# Fitting a helical minibinder to an immunity protein

A binder for this site must lay its helices across a β-sheet where nonpolar side chains sit beside charged and hydrogen-bonding ones. The chemical problem is to cover the greasy patches without stranding polar groups away from water. The target is an Immunity protein 35 domain-containing protein from Flavobacteriales, and the sequence shown may be one domain of it.

Target sequence: MNLTEKEAIELGLKIMKDISFLFDESDNIIAVYTDKSETKVISNNSWLVGFPYGKEDYGRNVGANLIIDDELKKGIDISFRNGSITLGYDEEKDKYFVAKKFP

Starting 70-residue binder: SPEKRRYLRRMLKSNEELYRELEERLRAEAAEHGVFGKEAYEEYVRTSPLGDTYREVYRVVFILEVALSQ

Computed backbone of the complex, before any changes:
């Protein structure tokens, strides 16, 4: 584990700000760590950071689910109700950007 | 904490519902493109942008299930 929970949330907040992804700051942000040995769906040890967005029905709000690679300390992608974002990172500007978006 | 686990269960339920909706949309989209049969459908899902989202949501569901199993 290279990032703490707090650091993963802080990196997640930076990422969402960099790409101007709006979310509900009044709700709890969750962070879940997964070791790659426990699952085949991730390639590296990872943090899932969940961001609620919208003041809609909580039972139907999937949020925005950000995957952070714990070994690289980098955001990888975001999934949400209507699509997904693949993240790029500009090292000179220390800024994330939307590399690919669906739809 | 019980509060965190309750929140994770709600997120899991919501993402499972999304996963089923994405599967329904993929089947409809594949049919619109004339994709019939198991192998053709699996290849369509593998290469479709909607399929990318489907796999990403599956990953989220699986991660939440692992977290809740502990």
């Amino acid at each position: 584990m290279n990032l703490t929970e707090k650091e993963a949330i802080e990196l997640g907040l930076k990422i969402m700000k960099d790409i101007s992804f709006l979310f509900d700051e009044s709700d709890n942000i969750i962070a879940v760590y997964t070791d790659k040995s426990e699952t085949k769906v991730i390639s590296n040890n990872s943090w899932l950071v969940g961001f609620p967005y919208g003041k809609e029905d909580y039972g139907r709000n999937v949020g925005a689910n950000l995957i952070i690679d714990d070994e690289l300390k980098k955001g990888i992608d975001i999934s949400f109700r209507n699509g997904s974002i693949t993240l790029g990172y500009d090292e000179e500007k220390d800024k994330y950007f939307v590399a690919k978006k669906f739809p | 904490s019980p509060e965190k686990r309750r929140y994770l269960r709600r997120m899991l339920k919501s993402n499972e519902e999304l996963y089923r909706e994405l599967e329904e949309r993929l089947r409809a989209e594949a049919a619109e493109h004339g994709v019939f049969g198991k192998e053709a459908y699996e290849e369509y899902v593998r290469t479709s942008p909607l399929g990318d989202t489907y796999r990403e949501v599956y990953r989220v569901v699986f991660i939440l299930e692992v977290a809740l199993s502990q």

All structures and binding outcomes here are computed predictions, not measurements. The binder meets the target mainly through its helices 1 and 3. Each trial changes the best design so far, called the incumbent, and is compared with it.

## Trial 1: S14L

The binder's S14, on helix 1, rests against target V62. With S14L, the binder is predicted to bind about as well as before, so the starting design remains the incumbent.

The leucine only grazes V62. Its extra carbon atoms apparently find little to bury themselves against.

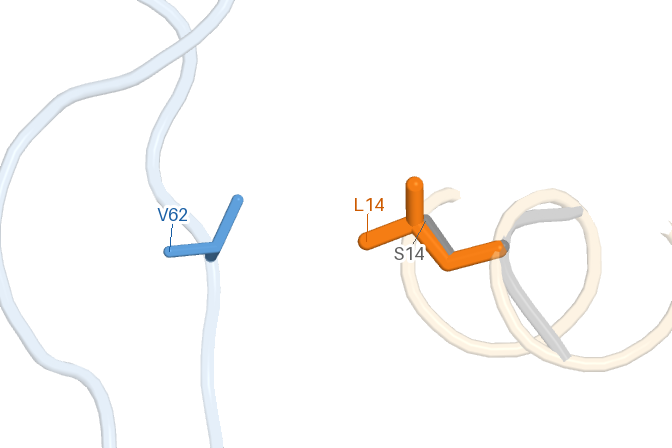
S14L beside target V62, with the old binder laid onto the new pose, the old side chain in gray, the new in orange and the target in blue. Each close-up shows one of several predicted models, with close polar atoms joined by dashes; the text goes by what most predictions agree on, which may be fewer bonds.

## Trial 2: E56R

On binder helix 3, E56 hydrogen-bonds to target S84 and lies against target D77, another negatively charged residue. The prediction for E56R is a large improvement in affinity, and the variant becomes the incumbent.

R56 forms a salt bridge with D77 and hydrogen-bonds to target S84 and T86. Elsewhere, binder N15 and T53 gain hydrogen bonds to the backbones of target V62 and S84, respectively, and binder R59 meets target I67. Turning charge repulsion into attraction probably supplies much of the gain.

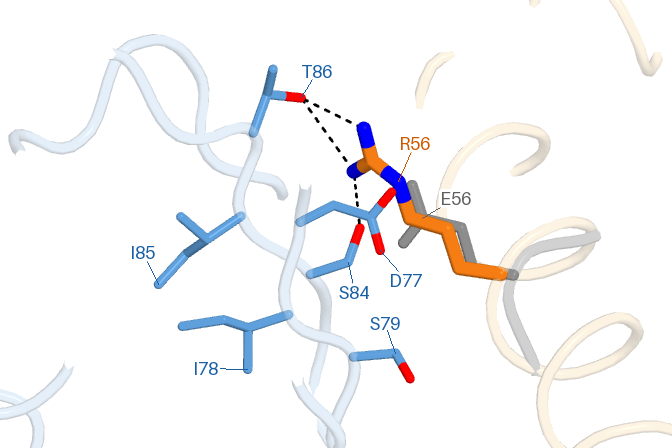
E56R among target residues including D77, S84 and T86.

## Trial 3: N15L/R25V

Both positions are on binder helix 1. N15 touches target V62 and hydrogen-bonds to its backbone, while R25 has no lasting contact with the target. N15L/R25V is predicted to be strongly affinity-reducing and is dropped.

The variant cannot be placed reliably on the target, so its contacts are unknown. Leucine's side chain cannot make the asparagine's hydrogen bond, and valine favors helices less than arginine does. Either change, or both, could be responsible.

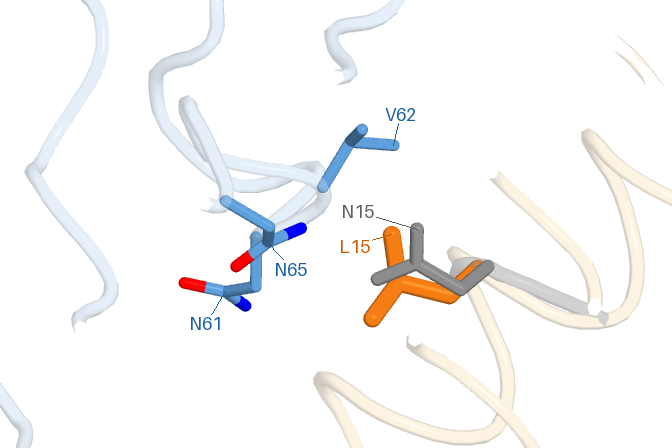
N15L near target N61, V62 and N65, with the variant laid onto the earlier design's pose.

## Trial 4: Y7A

The binder's Y7, on helix 1, lies against target I30. Y7A makes no clear difference to predicted binding, and the incumbent stays.

Alanine still reaches I30, which suggests that this contact does not need an aromatic ring. Binder K4 gains a salt bridge with target E5, and binder N15 moves its hydrogen bond from the V62 backbone to target N65.

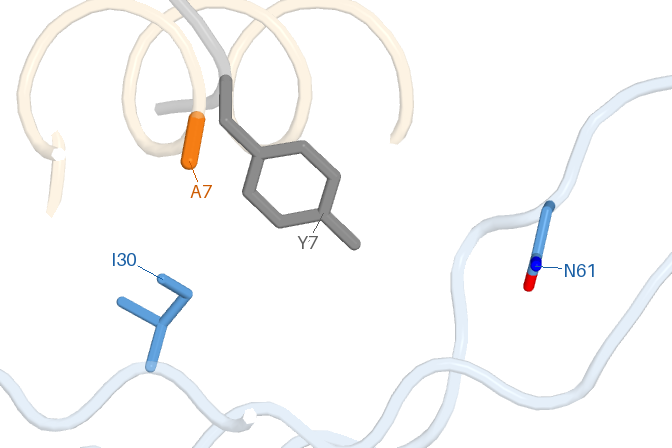
Y7A with target I30 and N61.

## Trial 5: D52I

D52, on binder helix 3, forms a salt bridge with target K100. Computed affinity for D52I improves on the incumbent, and the change is carried forward with E56R.

I52 settles against target F102, as does binder R56. Binder P49 and L50 leave that ring, P49 moves to target P103, and binder N15 gains a hydrogen bond to target N65. An exposed salt bridge is often worth little because water competes for both charges, so covering the phenylalanine is plausibly the better use of this position.

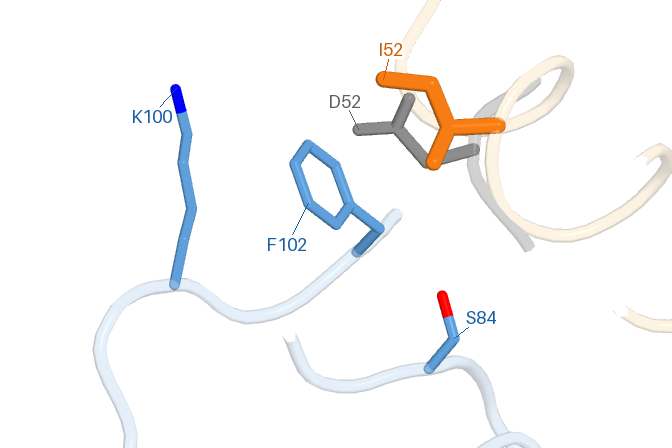
D52I with target S84, K100 and F102.

## Trial 6: N15M

The amide of N15, on binder helix 1, now hydrogen-bonds to target N65. N15M is modelled as affinity-reducing, so asparagine stays.

Methionine only brushes N65. Binder L8 gains contact with target I30, while binder I63 loses target I42. The likely cost is the missing hydrogen bond, a reading that also fits the nonpolar leucine in trial 3.

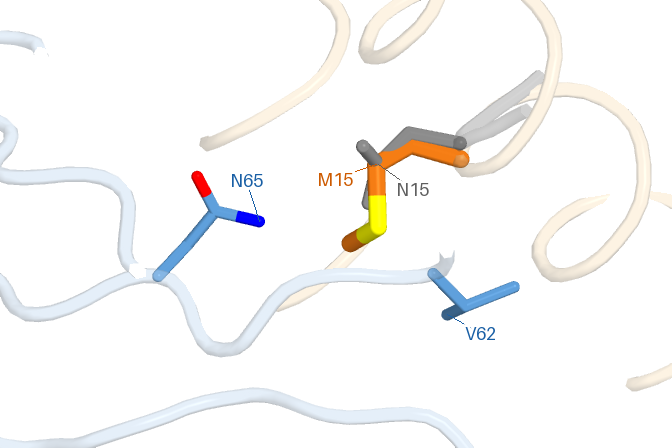
N15M with target V62 and N65.

## Trial 7: R56S

From binder helix 3, R56 pairs with target D77, hydrogen-bonds to target S84 and T86, and leans on target F102. R56S is predicted to make the binder bind worse and is not kept.

Serine makes only glancing contact with target D77, S79 and S84. Since it carries no charge to repel D77, the result suggests that arginine does more than remove the original repulsion: its reach and positive charge contribute in their own right.

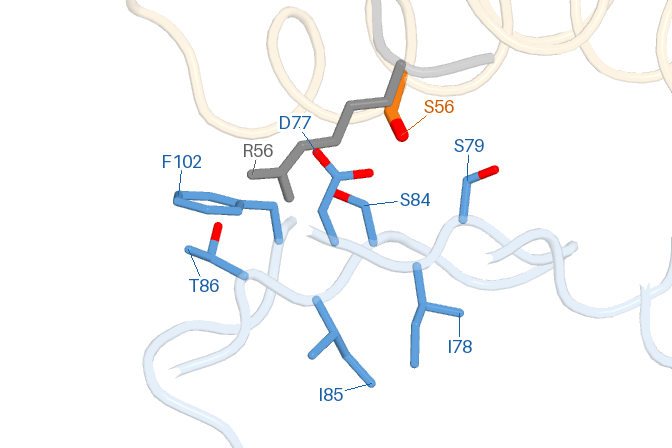
R56S among target residues including D77, S79, S84, T86 and F102.

## Trial 8: V57S

V57, on binder helix 3, is just within reach of target S79. Predicted affinity for V57S shows no real departure from the incumbent, which is retained.

The serine finds no stable partner. Binder S14 and N15 gain contacts with target N61 and V62, respectively, while N15 loses its bond to target N65 and binder I63 leaves target I42. Position 57 seems peripheral. The N15–N65 bond also appears expendable here, so its loss may not fully explain trial 6.

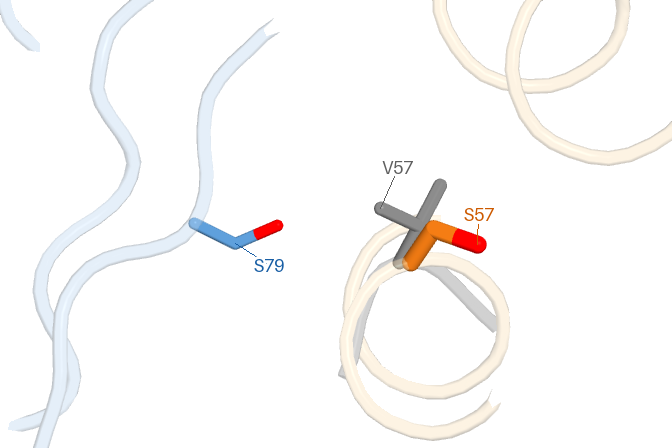
V57S beside target S79.

## Trial 9: R56K/R59P

Both arginines project from binder helix 3 and form salt bridges with target D77. R56 also engages target S84, T86 and F102, while R59 lies across target V41, I42 and I67. R56K/R59P is computed to be sharply affinity-reducing, and both arginines stay.

Lysine preserves the salt bridge and the T86 hydrogen bond, though not the one to S84. Proline loses D77 and I67 and scarcely reaches V41 and I42. Binder Q70 also loses a hydrogen bond to target E38, while binder I63 gains target T34. Proline, which tends to disrupt helices, is the likelier cause, but neither change is tested alone.

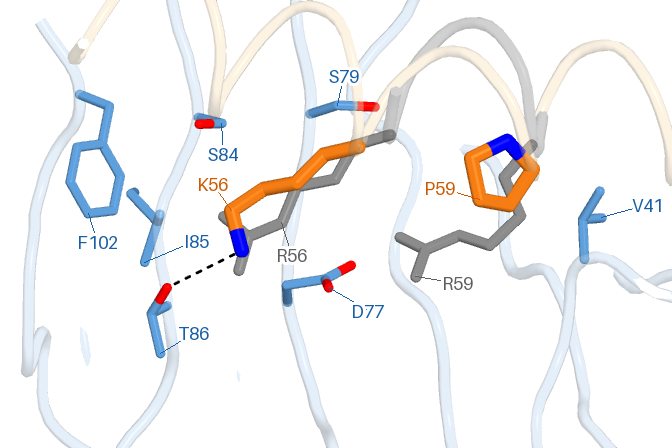
R56K/R59P among target residues including V41, D77, S84, T86 and F102.

## Trial 10: L64A

The binder's L64, on helix 3, sits against target L48. With L64A, the binder is expected to bind much as before, and leucine is kept.

Alanine loses the L48 contact, and several contacts shift elsewhere, including loss of the bond between binder N15 and target N65. Binder V60 and I63 also lie against L48, which may make a third side chain there redundant.

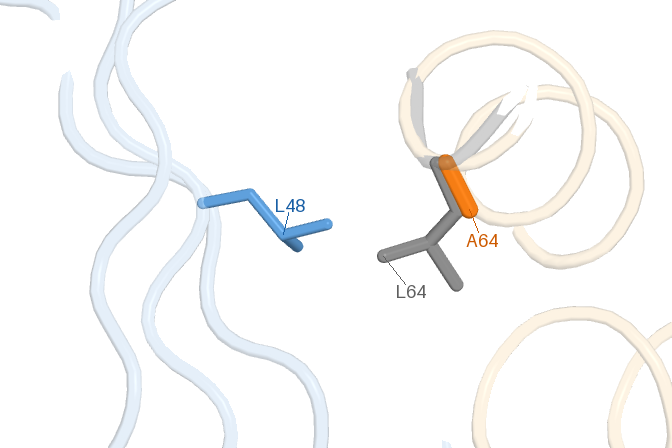
L64A beside target L48.

## Trial 11: I52M

I52, on binder helix 3, covers part of target F102. Modelled affinity for I52M is about level with the incumbent, so isoleucine remains.

Methionine touches the same ring. The contact seems to accept a flexible nonpolar chain as readily as a branched one.

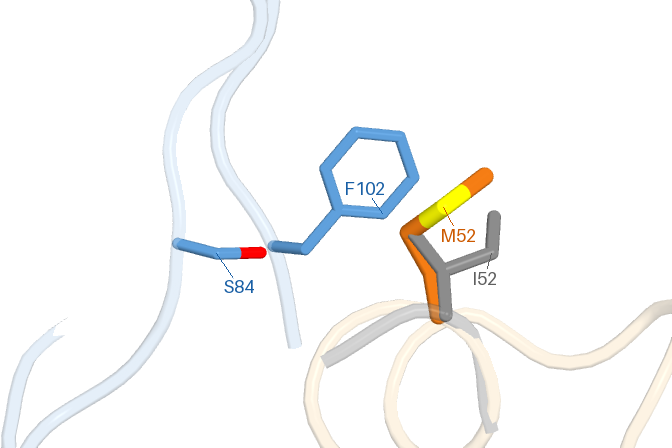
I52M with target S84 and F102.

## Trial 12: Y7A/F62M

Y7 on binder helix 1 contacts target I30, and F62 on binder helix 3 contacts target T39 and V41 in a loop. Y7A/F62M is predicted to be affinity-enhancing, and both changes enter the incumbent.

A7 keeps I30, while M62 keeps V41 but not T39. Y7A alone is neutral in trial 4, which points toward F62M or the combination, although that comparison predates D52I. The contacts themselves do not explain the gain.

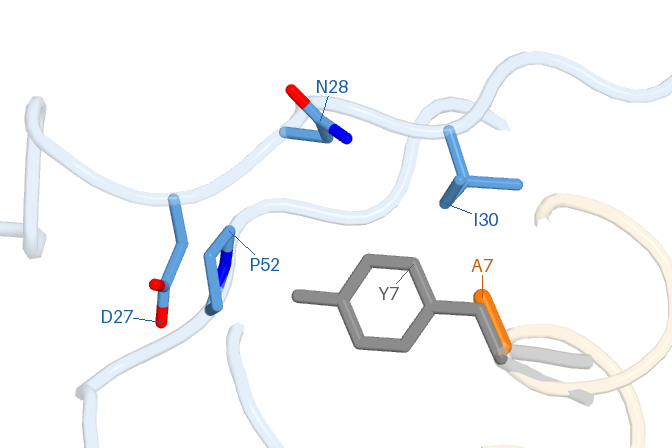
The Y7A change with target D27, N28, I30 and P52.

## Trial 13: L18A

L18, on binder helix 1, touches target V62 and R81. L18A leaves predicted binding essentially as it is and is not adopted.

Alanine retains R81 but loses V62, and binder L50 gains contact with target P103. Leucine's bulk appears to add little here.

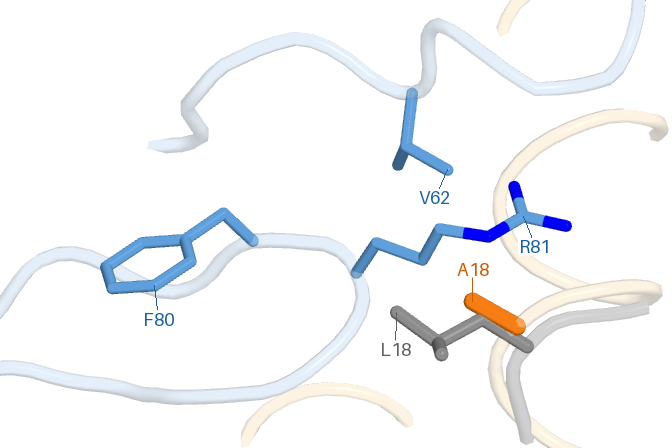
L18A with target V62, F80 and R81.

## Trial 14: V57N

The binder's V57 still only skims target S79 from helix 3. V57N brings no clear departure from the incumbent's computed affinity, so valine stays.

Asparagine's contact with S79 is just as faint, and binder T53 loses its hydrogen bond to the backbone of target S84. As with serine, a polar group here seems to find nothing useful to bond with.

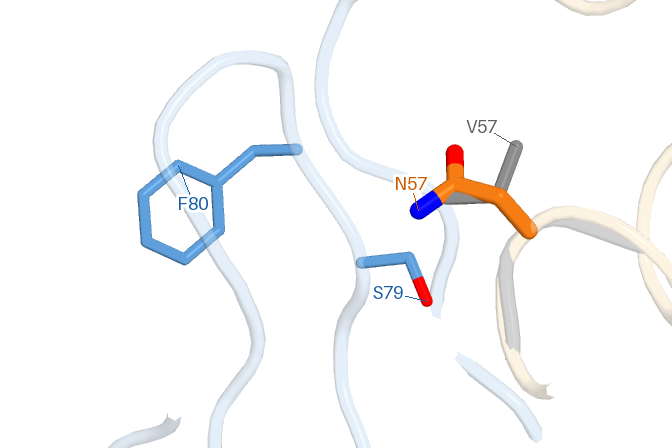
V57N with target S79 and F80.

## Trial 15: I52V

I52, on binder helix 3, rests on target F102, and valine shortens it by one carbon. I52V is predicted to be affinity-neutral, leaving the incumbent in place.

Valine still reaches F102. Binder L50 gains target P103, while binder T53 loses a hydrogen bond to the F102 backbone. With three nonpolar residues performing alike, hydrophobic character probably matters more than exact shape.

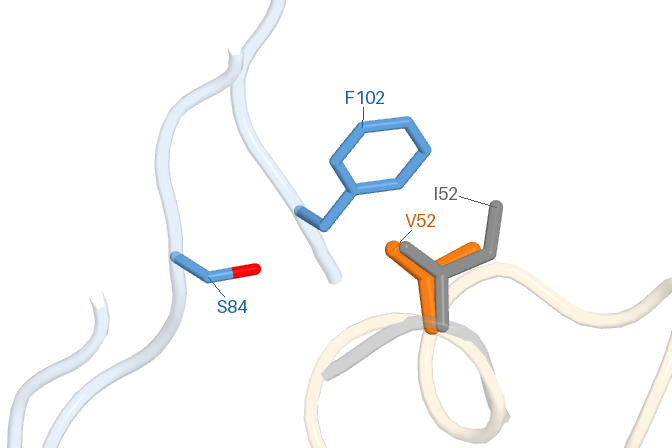
I52V with target S84 and F102.

## Trial 16: K4R/L18R

On binder helix 1, K4 forms a salt bridge with target E5 and a hydrogen bond to the backbone of target A31, while L18 touches target V62 and R81. With K4R/L18R, the binder is predicted to bind about the same, and neither change is kept.

R4 holds the A31 bond but loses the salt bridge. R18 keeps both of leucine's contacts and adds target F80, and binder L50 gains target P103. The two changes may offset each other, or each may matter little.

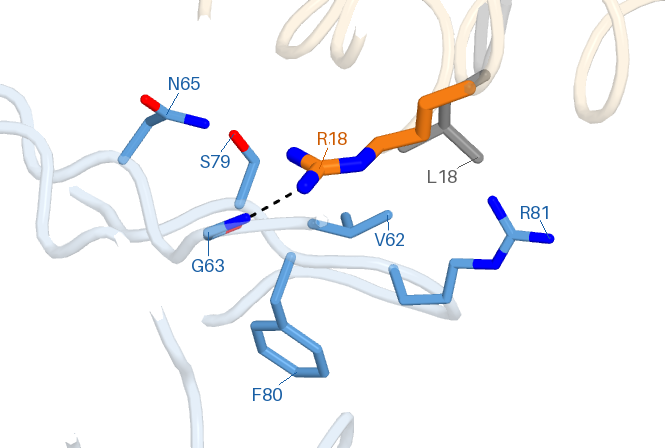
The L18R change among target residues including V62, F80 and R81.

## The resulting design

The best design is the variant from trial 12, which carries Y7A/D52I/E56R/F62M. It is predicted to bind far better than the starting design, and its interface is modelled with confidence.

Final sequence: SPEKRRALRRMLKSNEELYRELEERLRAEAAEHGVFGKEAYEEYVRTSPLGITYRRVYRVVMILEVALSQ

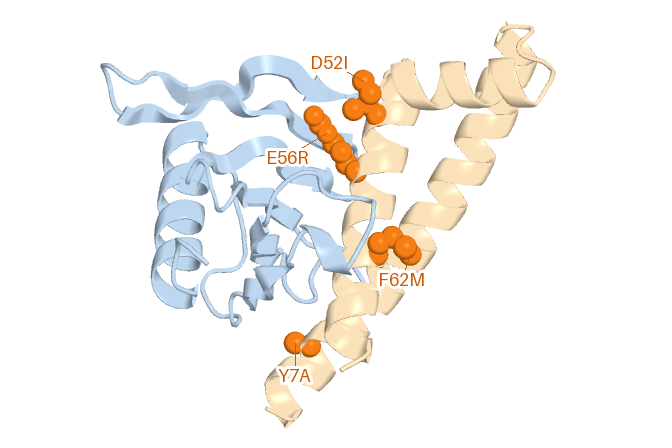
The whole final complex, with the target in pale blue, the binder in pale orange and side chains that differ from the start as orange spheres.

## What this target wants from a binder

The predictions favor, above all, a long, positively charged side chain at binder position 56. Arginine there pairs with target D77 and hydrogen-bonds to target S84 and T86. Binder R59 shares D77, and binder T53 adds hydrogen bonds nearby.

Around this polar center, they favor nonpolar contacts from helix 3. Isoleucine, methionine or valine at binder position 52 suits target F102. Binder Y58, V60, M62 and I63 cover the target's V41, I42 and L48, although the evidence for M62 comes only with A7. On helix 1, asparagine is preferred to methionine at position 15, where it can hydrogen-bond to target N65 or the V62 backbone. Binder positions 7, 14, 18, 57 and 64 tolerate the single changes tried without benefiting from them.

The predictions argue against an acidic or short side chain at binder position 56, aspartate at 52 and a nonpolar residue at 15. Proline at 59 is probably also best avoided, though it is tested only as part of a pair.